User: The target is a DNA-binding MarR family transcriptional regulator from Modestobacter versicolor.

Target sequence: MSTDELDLVDVLDRFVRLETVLWNALDARLVDASDVTLGRLQTLRVIQRTPDCRVHDVVQQLAITVGGASKAVDRIEAAGLCRRRAHPTDRRSSILEVTPAGERLIADGTALLRAELTRRMGAVLPDGTLREFAAVVDRLLAAHDDIEAGG

Starting minibinder: MTLYHARQAARRQEEANKERFAKAGGQKALDAFRKYFDKELEKAIKKLDKWDFDDVGKFAKKVAEEFLEMVEQ

Predicted complex (target, then binder):
Amino acid sequence: MSTDELDLVDVLDRFVRLETVLWNALDARLVDASDVTLGRLQTLRVIQRTPDCRVHDVVQQLAITVGGASKAVDRIEAAGLCRRRAHPTDRRSSILEVTPAGERLIADGTALLRAELTRRMGAVLPDGTLREFAAVVDRLLAAHDDIEAGG
Amino acid sequence: MTLYHARQAARRQEEANKERFAKAGGQKALDAFRKYFDKELEKAIKKLDKWDFDDVGKFAKKVAEEFLEMVEQ
């Protein structure tokens, strides 16, 4: 009943569990509907949204290893969902771009993600609460950046 | 994939199998699984660097099923 004692370790544990259950739900929905995993969809989304995308952008944005990013891109290319073209100034580097099939998959997959997140979050919480949650997440991420910069 | 991603894949298996873990001993079974998973991950550590999301997911699923089969017998 005490409202003035907040256990931040417990809050973190609950946040981690929330992310885990949402990941599983979204991944299951995608795999059931399209034979594409959430990991592959998120990789495709990075390629789509990054001008002149290279493998190192995938590494940075997903915080994964070079080997993992390269393998994910190879699989996506083999499935016809992205293609490589030569980098104009660095012959050892390729620019990644999404194919028309990849664009359709991203559109369909994103629609499934939105539907599931609406069911699990949007229909559960008022819009004002969701906006506050998003703002809190943004504020904590900004504070992290300030702390790492010595702030 | 990083160690973080491997451990998150294990957490996803804990949630996917939560009723089995509860029946196998609840928190004690989860603690034992995490130790078992870390040992199996150590054996695979040289491969982890080259795994994508799908590879690490398959690994975690395999290890979780192995663990659960052991404790359910």

Expert: All structures here, and all verdicts on whether a change helps, hurts or maintains binding, are computed rather than measured.

User: What does R12→K/K50→Y do to the binder?

Expert: It is predicted to weaken binding greatly. Binder R12 originally rests against target T20, W23 and N24, with a backbone hydrogen bond to N24, while K50 only grazes target G67, G68 and K71. The candidate has no reliable pose, so neither replacement can be singled out. The starting design remains the incumbent.

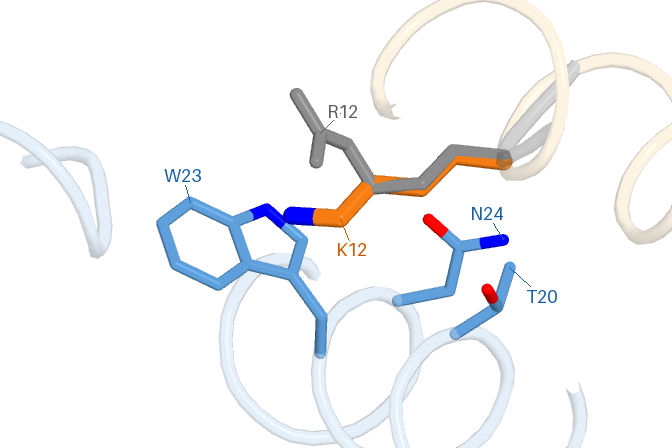
Binder R12→K is overlaid on the earlier pose, with the old side chain gray, the new one orange, and target T20, W23 and N24 blue. Each close-up shows one of several predicted models, with close polar atoms joined by dashes; the text goes by what most predictions agree on, which may be fewer bonds.

User: How does H5→M/D49→Q fare?

Expert: The modelled interface deteriorates sharply. In the binder's first helix, M5 lies against target I64 as histidine did. In the second, Q49 keeps the backbone hydrogen bond to target T65 but loses the one to G68. Binder M1 also gives up target I64 and T65 for A63. These losses may outweigh a new hydrogen bond from binder Q8 to target E19.

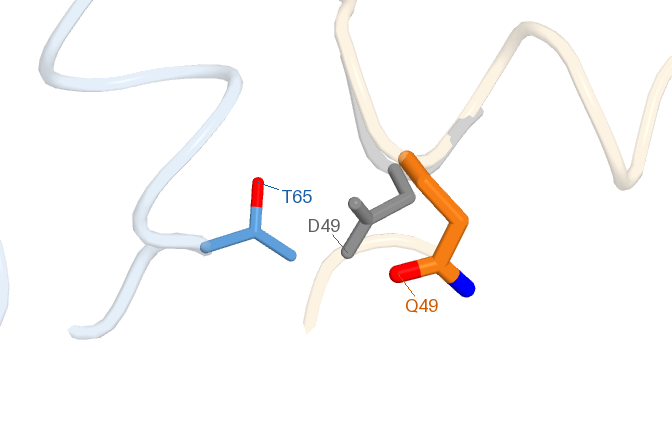
Binder D49→Q is shown beside target T65.

User: What about K50→R/D52→E?

Expert: This pair is computed to be highly unfavorable. D52, in a binder loop, sits against target A72 and forms a salt bridge with R75, whereas the candidate cannot be placed with confidence. Both replacements preserve charge, which suggests that length or shape matters here too.

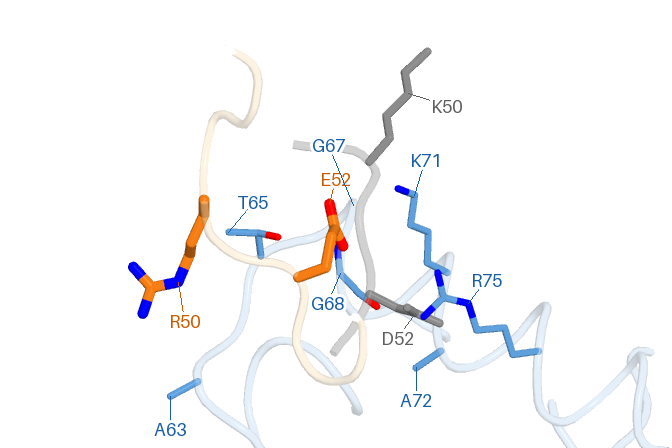
Binder K50→R/D52→E appears with target G67, G68, K71, A72 and R75.

User: And E15→R/D54→E?

Expert: It is predicted to diminish binding severely. Binder E15 pairs with target R17 and contacts T20 and V21. Arginine, plausibly repelled by R17, merely brushes target N24, and binder R12 loses some of its contacts too. In the third helix, E54 keeps the salt bridge to target R40 and adds R75, but loses the hydrogen bond to T37. Either replacement could be responsible.

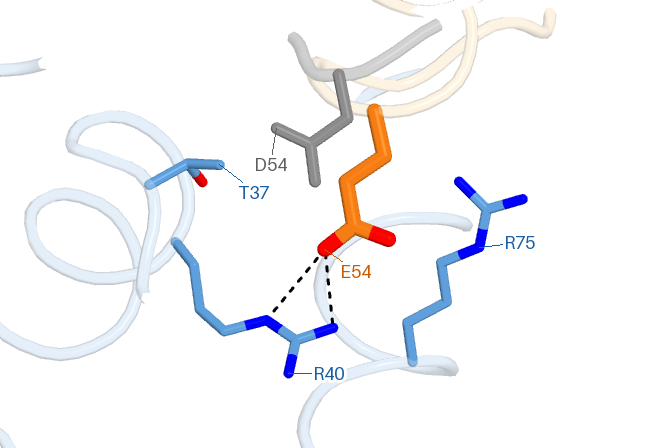
Binder D54→E is drawn with target T37, R40 and R75.

User: What happens with H5→N?

Expert: The modelled interface improves, making this candidate the incumbent. Histidine leans on target I64, while the smaller, polar asparagine only skims A63 and I64. The contacts alone do not explain the gain.

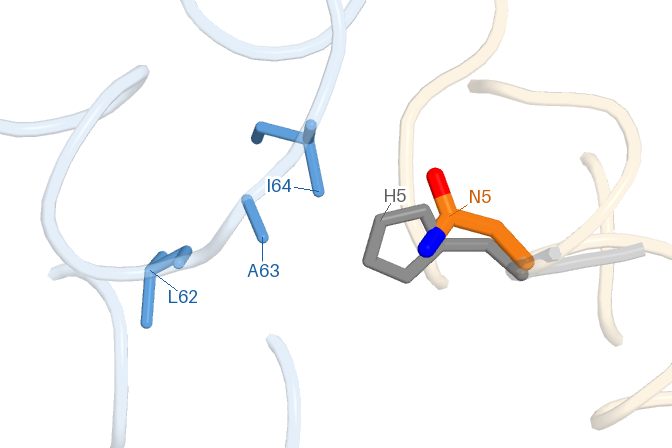
Binder H5→N is shown near target L62, A63 and I64.

User: With N5 carried forward, what does K50→A/F53→I do?

Expert: It is predicted to be harmful. F53, in the binder's third helix, nestles against target W23, G39 and I64, but isoleucine reaches only G39. The broad aromatic ring probably spans this nonpolar patch better than a shorter, branched side chain. Binder A50 keeps lysine's faint contacts, though this pair alone cannot separate the effects.

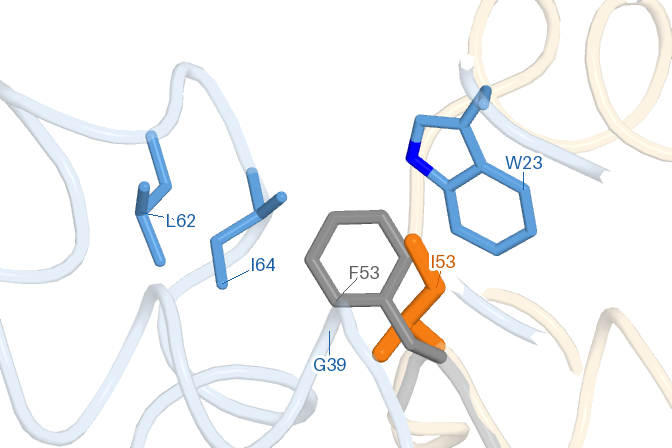
Binder F53→I appears among target W23, G39, L62 and I64.

User: How about D52→N/D54→H?

Expert: Together they are predicted to weaken binding drastically. They remove the binder carboxylates that pair with target R75 and R40, and no dependable pose emerges. Lost charge complementarity is a likely cause.

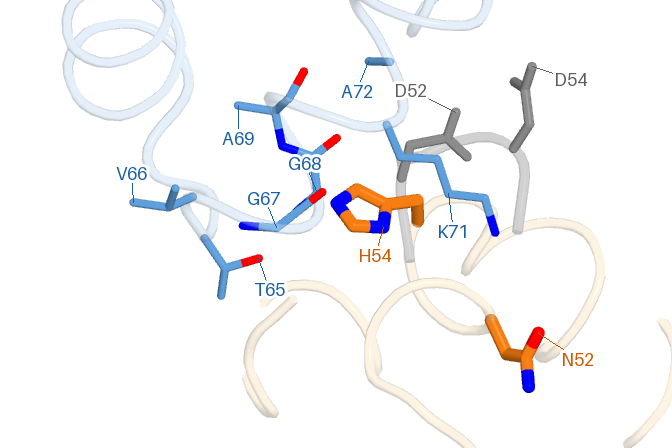
Binder D52→N/D54→H is overlaid on the earlier pose near target T65, G68, K71 and A72.

User: What is the outcome for Q8→R?

Expert: It is computed to be strongly unfavorable. Q8, in the binder's first helix, hardly reaches target V16, E19 and T20. Arginine forms a salt bridge with E19 and hydrogen bonds to T20 and the V16 backbone. Elsewhere, however, binder M1 loses target I64 and T65, and binder F53 loses target W23. The local gain seems to come at the expense of the wider fit.

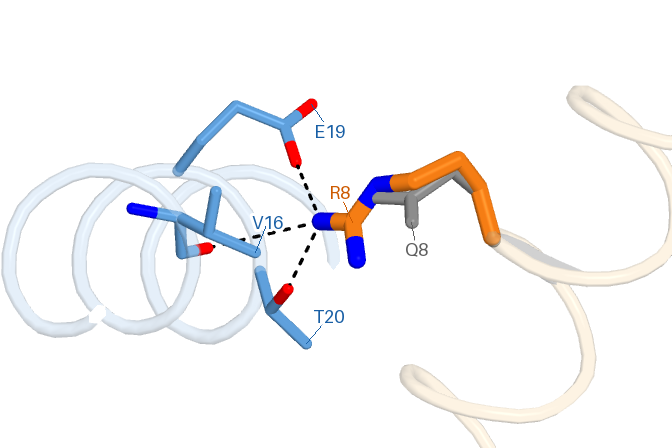
Binder Q8→R is drawn with target V16, E19 and T20.

User: And D54→M?

Expert: This replacement is predicted to be very harmful. Methionine cannot reproduce aspartate's salt bridge to target R40 and is a poor hydrogen-bond partner for T37. The candidate has no trustworthy pose, suggesting that this polar anchor matters in its own right.

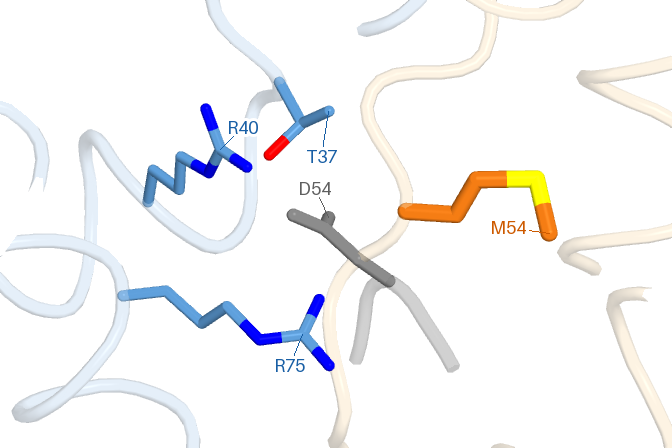
Binder D54→M is shown with target T37, R40 and R75.

User: What does K39→E/D49→E give?

Expert: The pair is predicted to be harmless but no better, so the incumbent stays. Binder position 39, in the second helix, makes no lasting target contact with either side chain. E49 retains the backbone hydrogen bonds to target T65 and G68, settles against T65 and adds a hydrogen bond to the G67 backbone. Preserving those backbone links may be why it is tolerated.

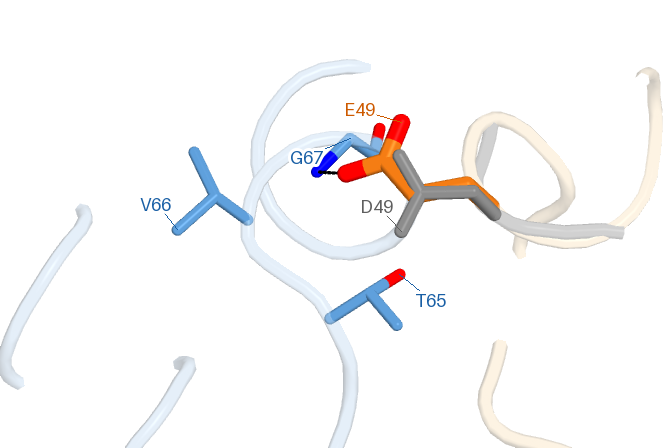
Binder D49→E appears beside target T65, V66 and G67.

User: How does Q8→N/R12→K compare?

Expert: The modelled interface deteriorates. The shorter binder N8 loses glutamine's light contact with the target. K12 keeps arginine's contacts with target T20, W23 and N24 and even adds a salt bridge to E19, so the contacts offer no clear explanation.

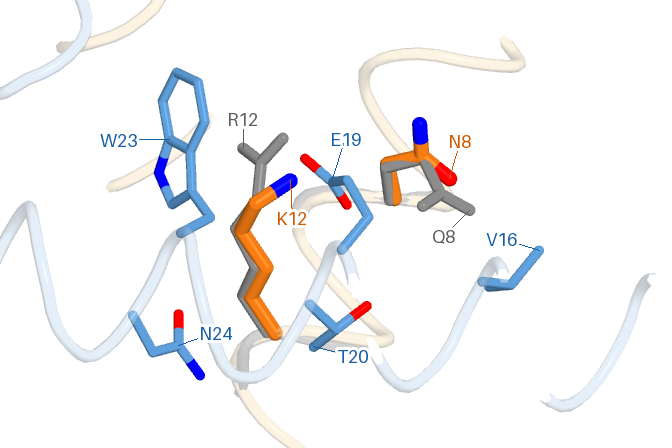
Binder Q8→N/R12→K is drawn with target V16, E19, T20, W23 and N24.

User: What about D55→Y?

Expert: It is predicted to diminish binding greatly. D55, in the binder's third helix, forms salt bridges with target K71 and R75, and with tyrosine the binder's placement becomes uncertain. A bulky, neutral ring presumably suits this positive patch poorly.

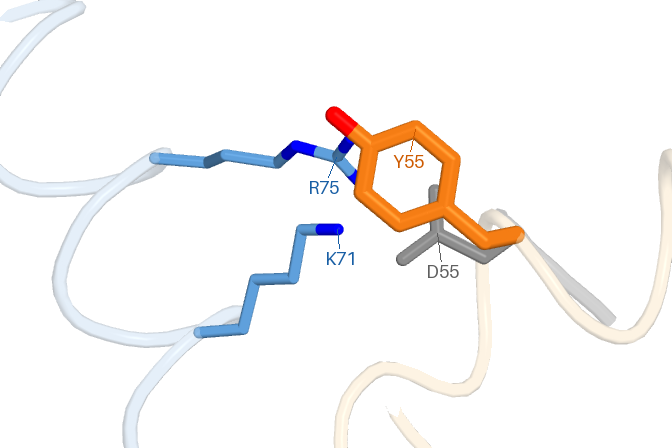
Binder D55→Y is overlaid on the earlier pose beside target K71 and R75.

User: And K50→A by itself?

Expert: It is computed to be neutral and is not kept. Like lysine, alanine only grazes target G67, G68 and K71, while binder D49 gains contact with target T65. This points to F53→I as the damaging part of the earlier pair.

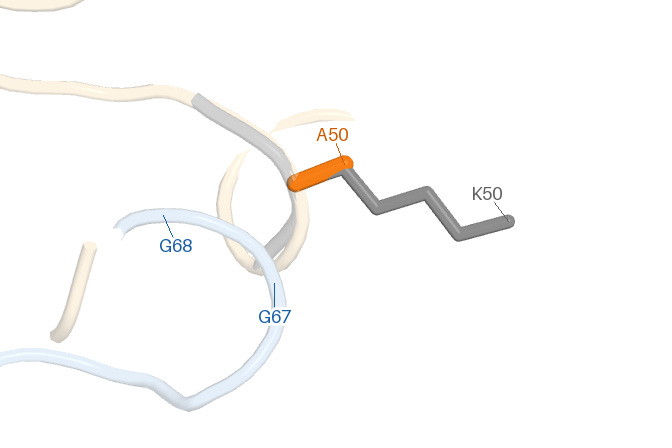
Binder K50→A is shown near target G67 and G68.

User: What happens with D52→E/D54→E?

Expert: The modelled interface deteriorates badly. The binder's aspartates pair with target R75 and R40, but glutamates yield no convincing pose despite carrying the same charge. An extra methylene may misplace the carboxylate at either position or both.

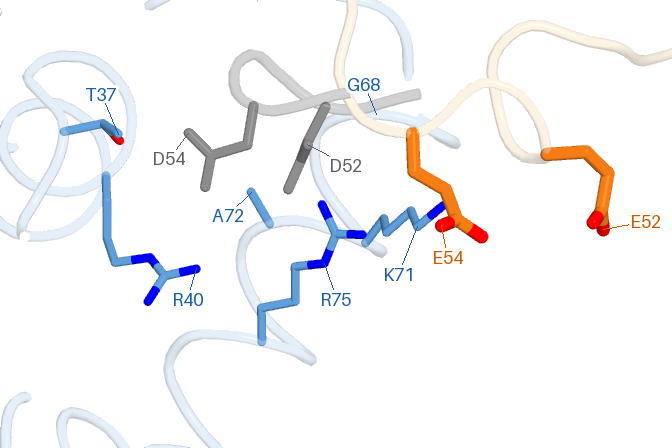
Binder D52→E/D54→E is overlaid on the earlier pose with target T37, R40, A72 and R75.

User: How does W51→H fare?

Expert: It is predicted to weaken binding severely. W51, in the binder loop, has only glancing contact with target G68 and K71, yet histidine leaves no reliable pose. Target contacts do not account for this, although the large ring might support the loop's shape.

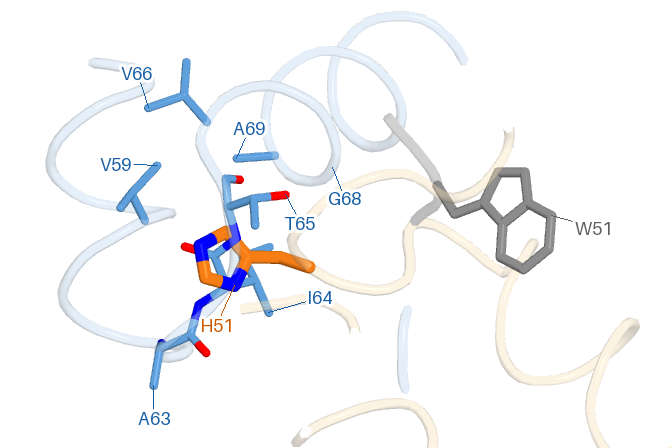
Binder W51→H is overlaid on the earlier pose near target I64, T65, V66 and G68.

User: What does R12→N do?

Expert: It is computed to be unfavorable. Asparagine hydrogen-bonds to target N24 but no longer covers T20 and W23, probably because it is too short. Binder E15 also loses its salt bridge to target R17. New contacts, including a hydrogen bond from binder Q8 to target E19, apparently do not compensate.

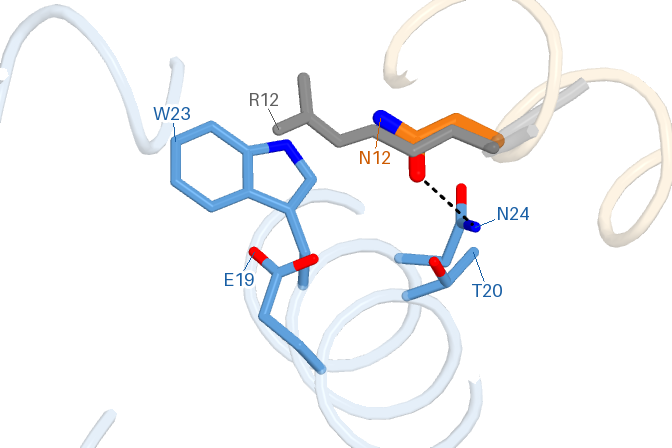
Binder R12→N appears with target E19, T20, W23 and N24.

User: And Q8→R/K50→E?

Expert: This candidate is predicted to strengthen binding and becomes the incumbent. Binder R8 again replaces glutamine's faint contacts with a salt bridge to target E19 and hydrogen bonds to T20 and the V16 backbone. This time binder M1 and F53 keep their contacts, and D49 rests against target T65.

Since Q8→R alone is predicted to be very harmful, K50→E makes the difference when R8 is present. Glutamate may suit the nearby target K71 better than lysine does. Still, it only brushes G67, G68 and K71 and is never tested alone, so that explanation is tentative.

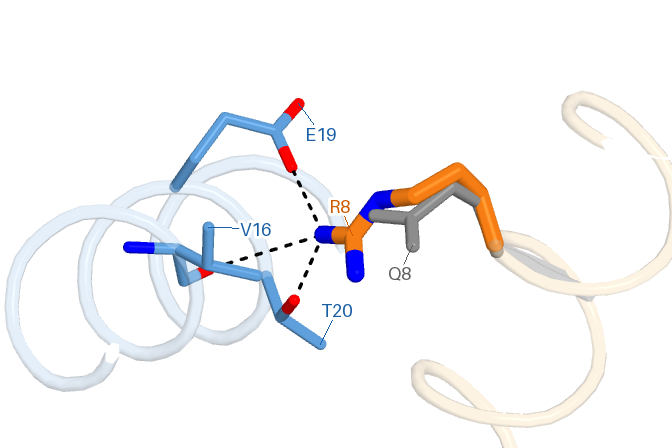
Binder Q8→R is shown beside target V16, E19 and T20.

User: Which design comes out best overall?

Expert: It is the one carrying H5→N/Q8→R/K50→E, a combination predicted to boost binding over the start. Its interface is modelled with confidence, and binder N5 now hydrogen-bonds to the backbone of target A63.

Final sequence: MTLYNARRAARRQEEANKERFAKAGGQKALDAFRKYFDKELEKAIKKLDEWDFDDVGKFAKKVAEEFLEMVEQ

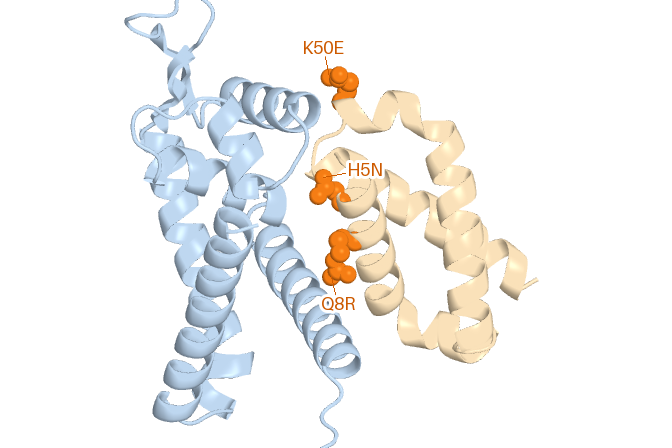
The whole final complex shows the target in pale blue and the binder in pale orange, with side chains that differ from the start as orange spheres.

User: What does this target want from a binder?

Expert: The predictions favor short acidic side chains at binder positions 52, 54 and 55, facing target R40, K71 and R75. Single replacements support keeping D54 and D55, while the evidence for D52 comes only from pairs. Alongside them, the models favor aromatic F53 against target W23, G39 and I64, tryptophan at binder position 51, and aspartate or glutamate at 49 with its backbone links to target T65 and G68 intact.

Along the binder's first helix, the preferred arrangement has a small, polar N5, a long R12 lying across target T20, W23 and N24, and an acidic E15 opposite target R17. Binder R8 is favored opposite target E19 when E50 accompanies it.

The predictions argue against neutralizing or lengthening the aspartates at binder positions 52, 54 and 55, shrinking R12, W51 or F53, and adding local contacts that cost binder M1 its hold on target I64 and T65.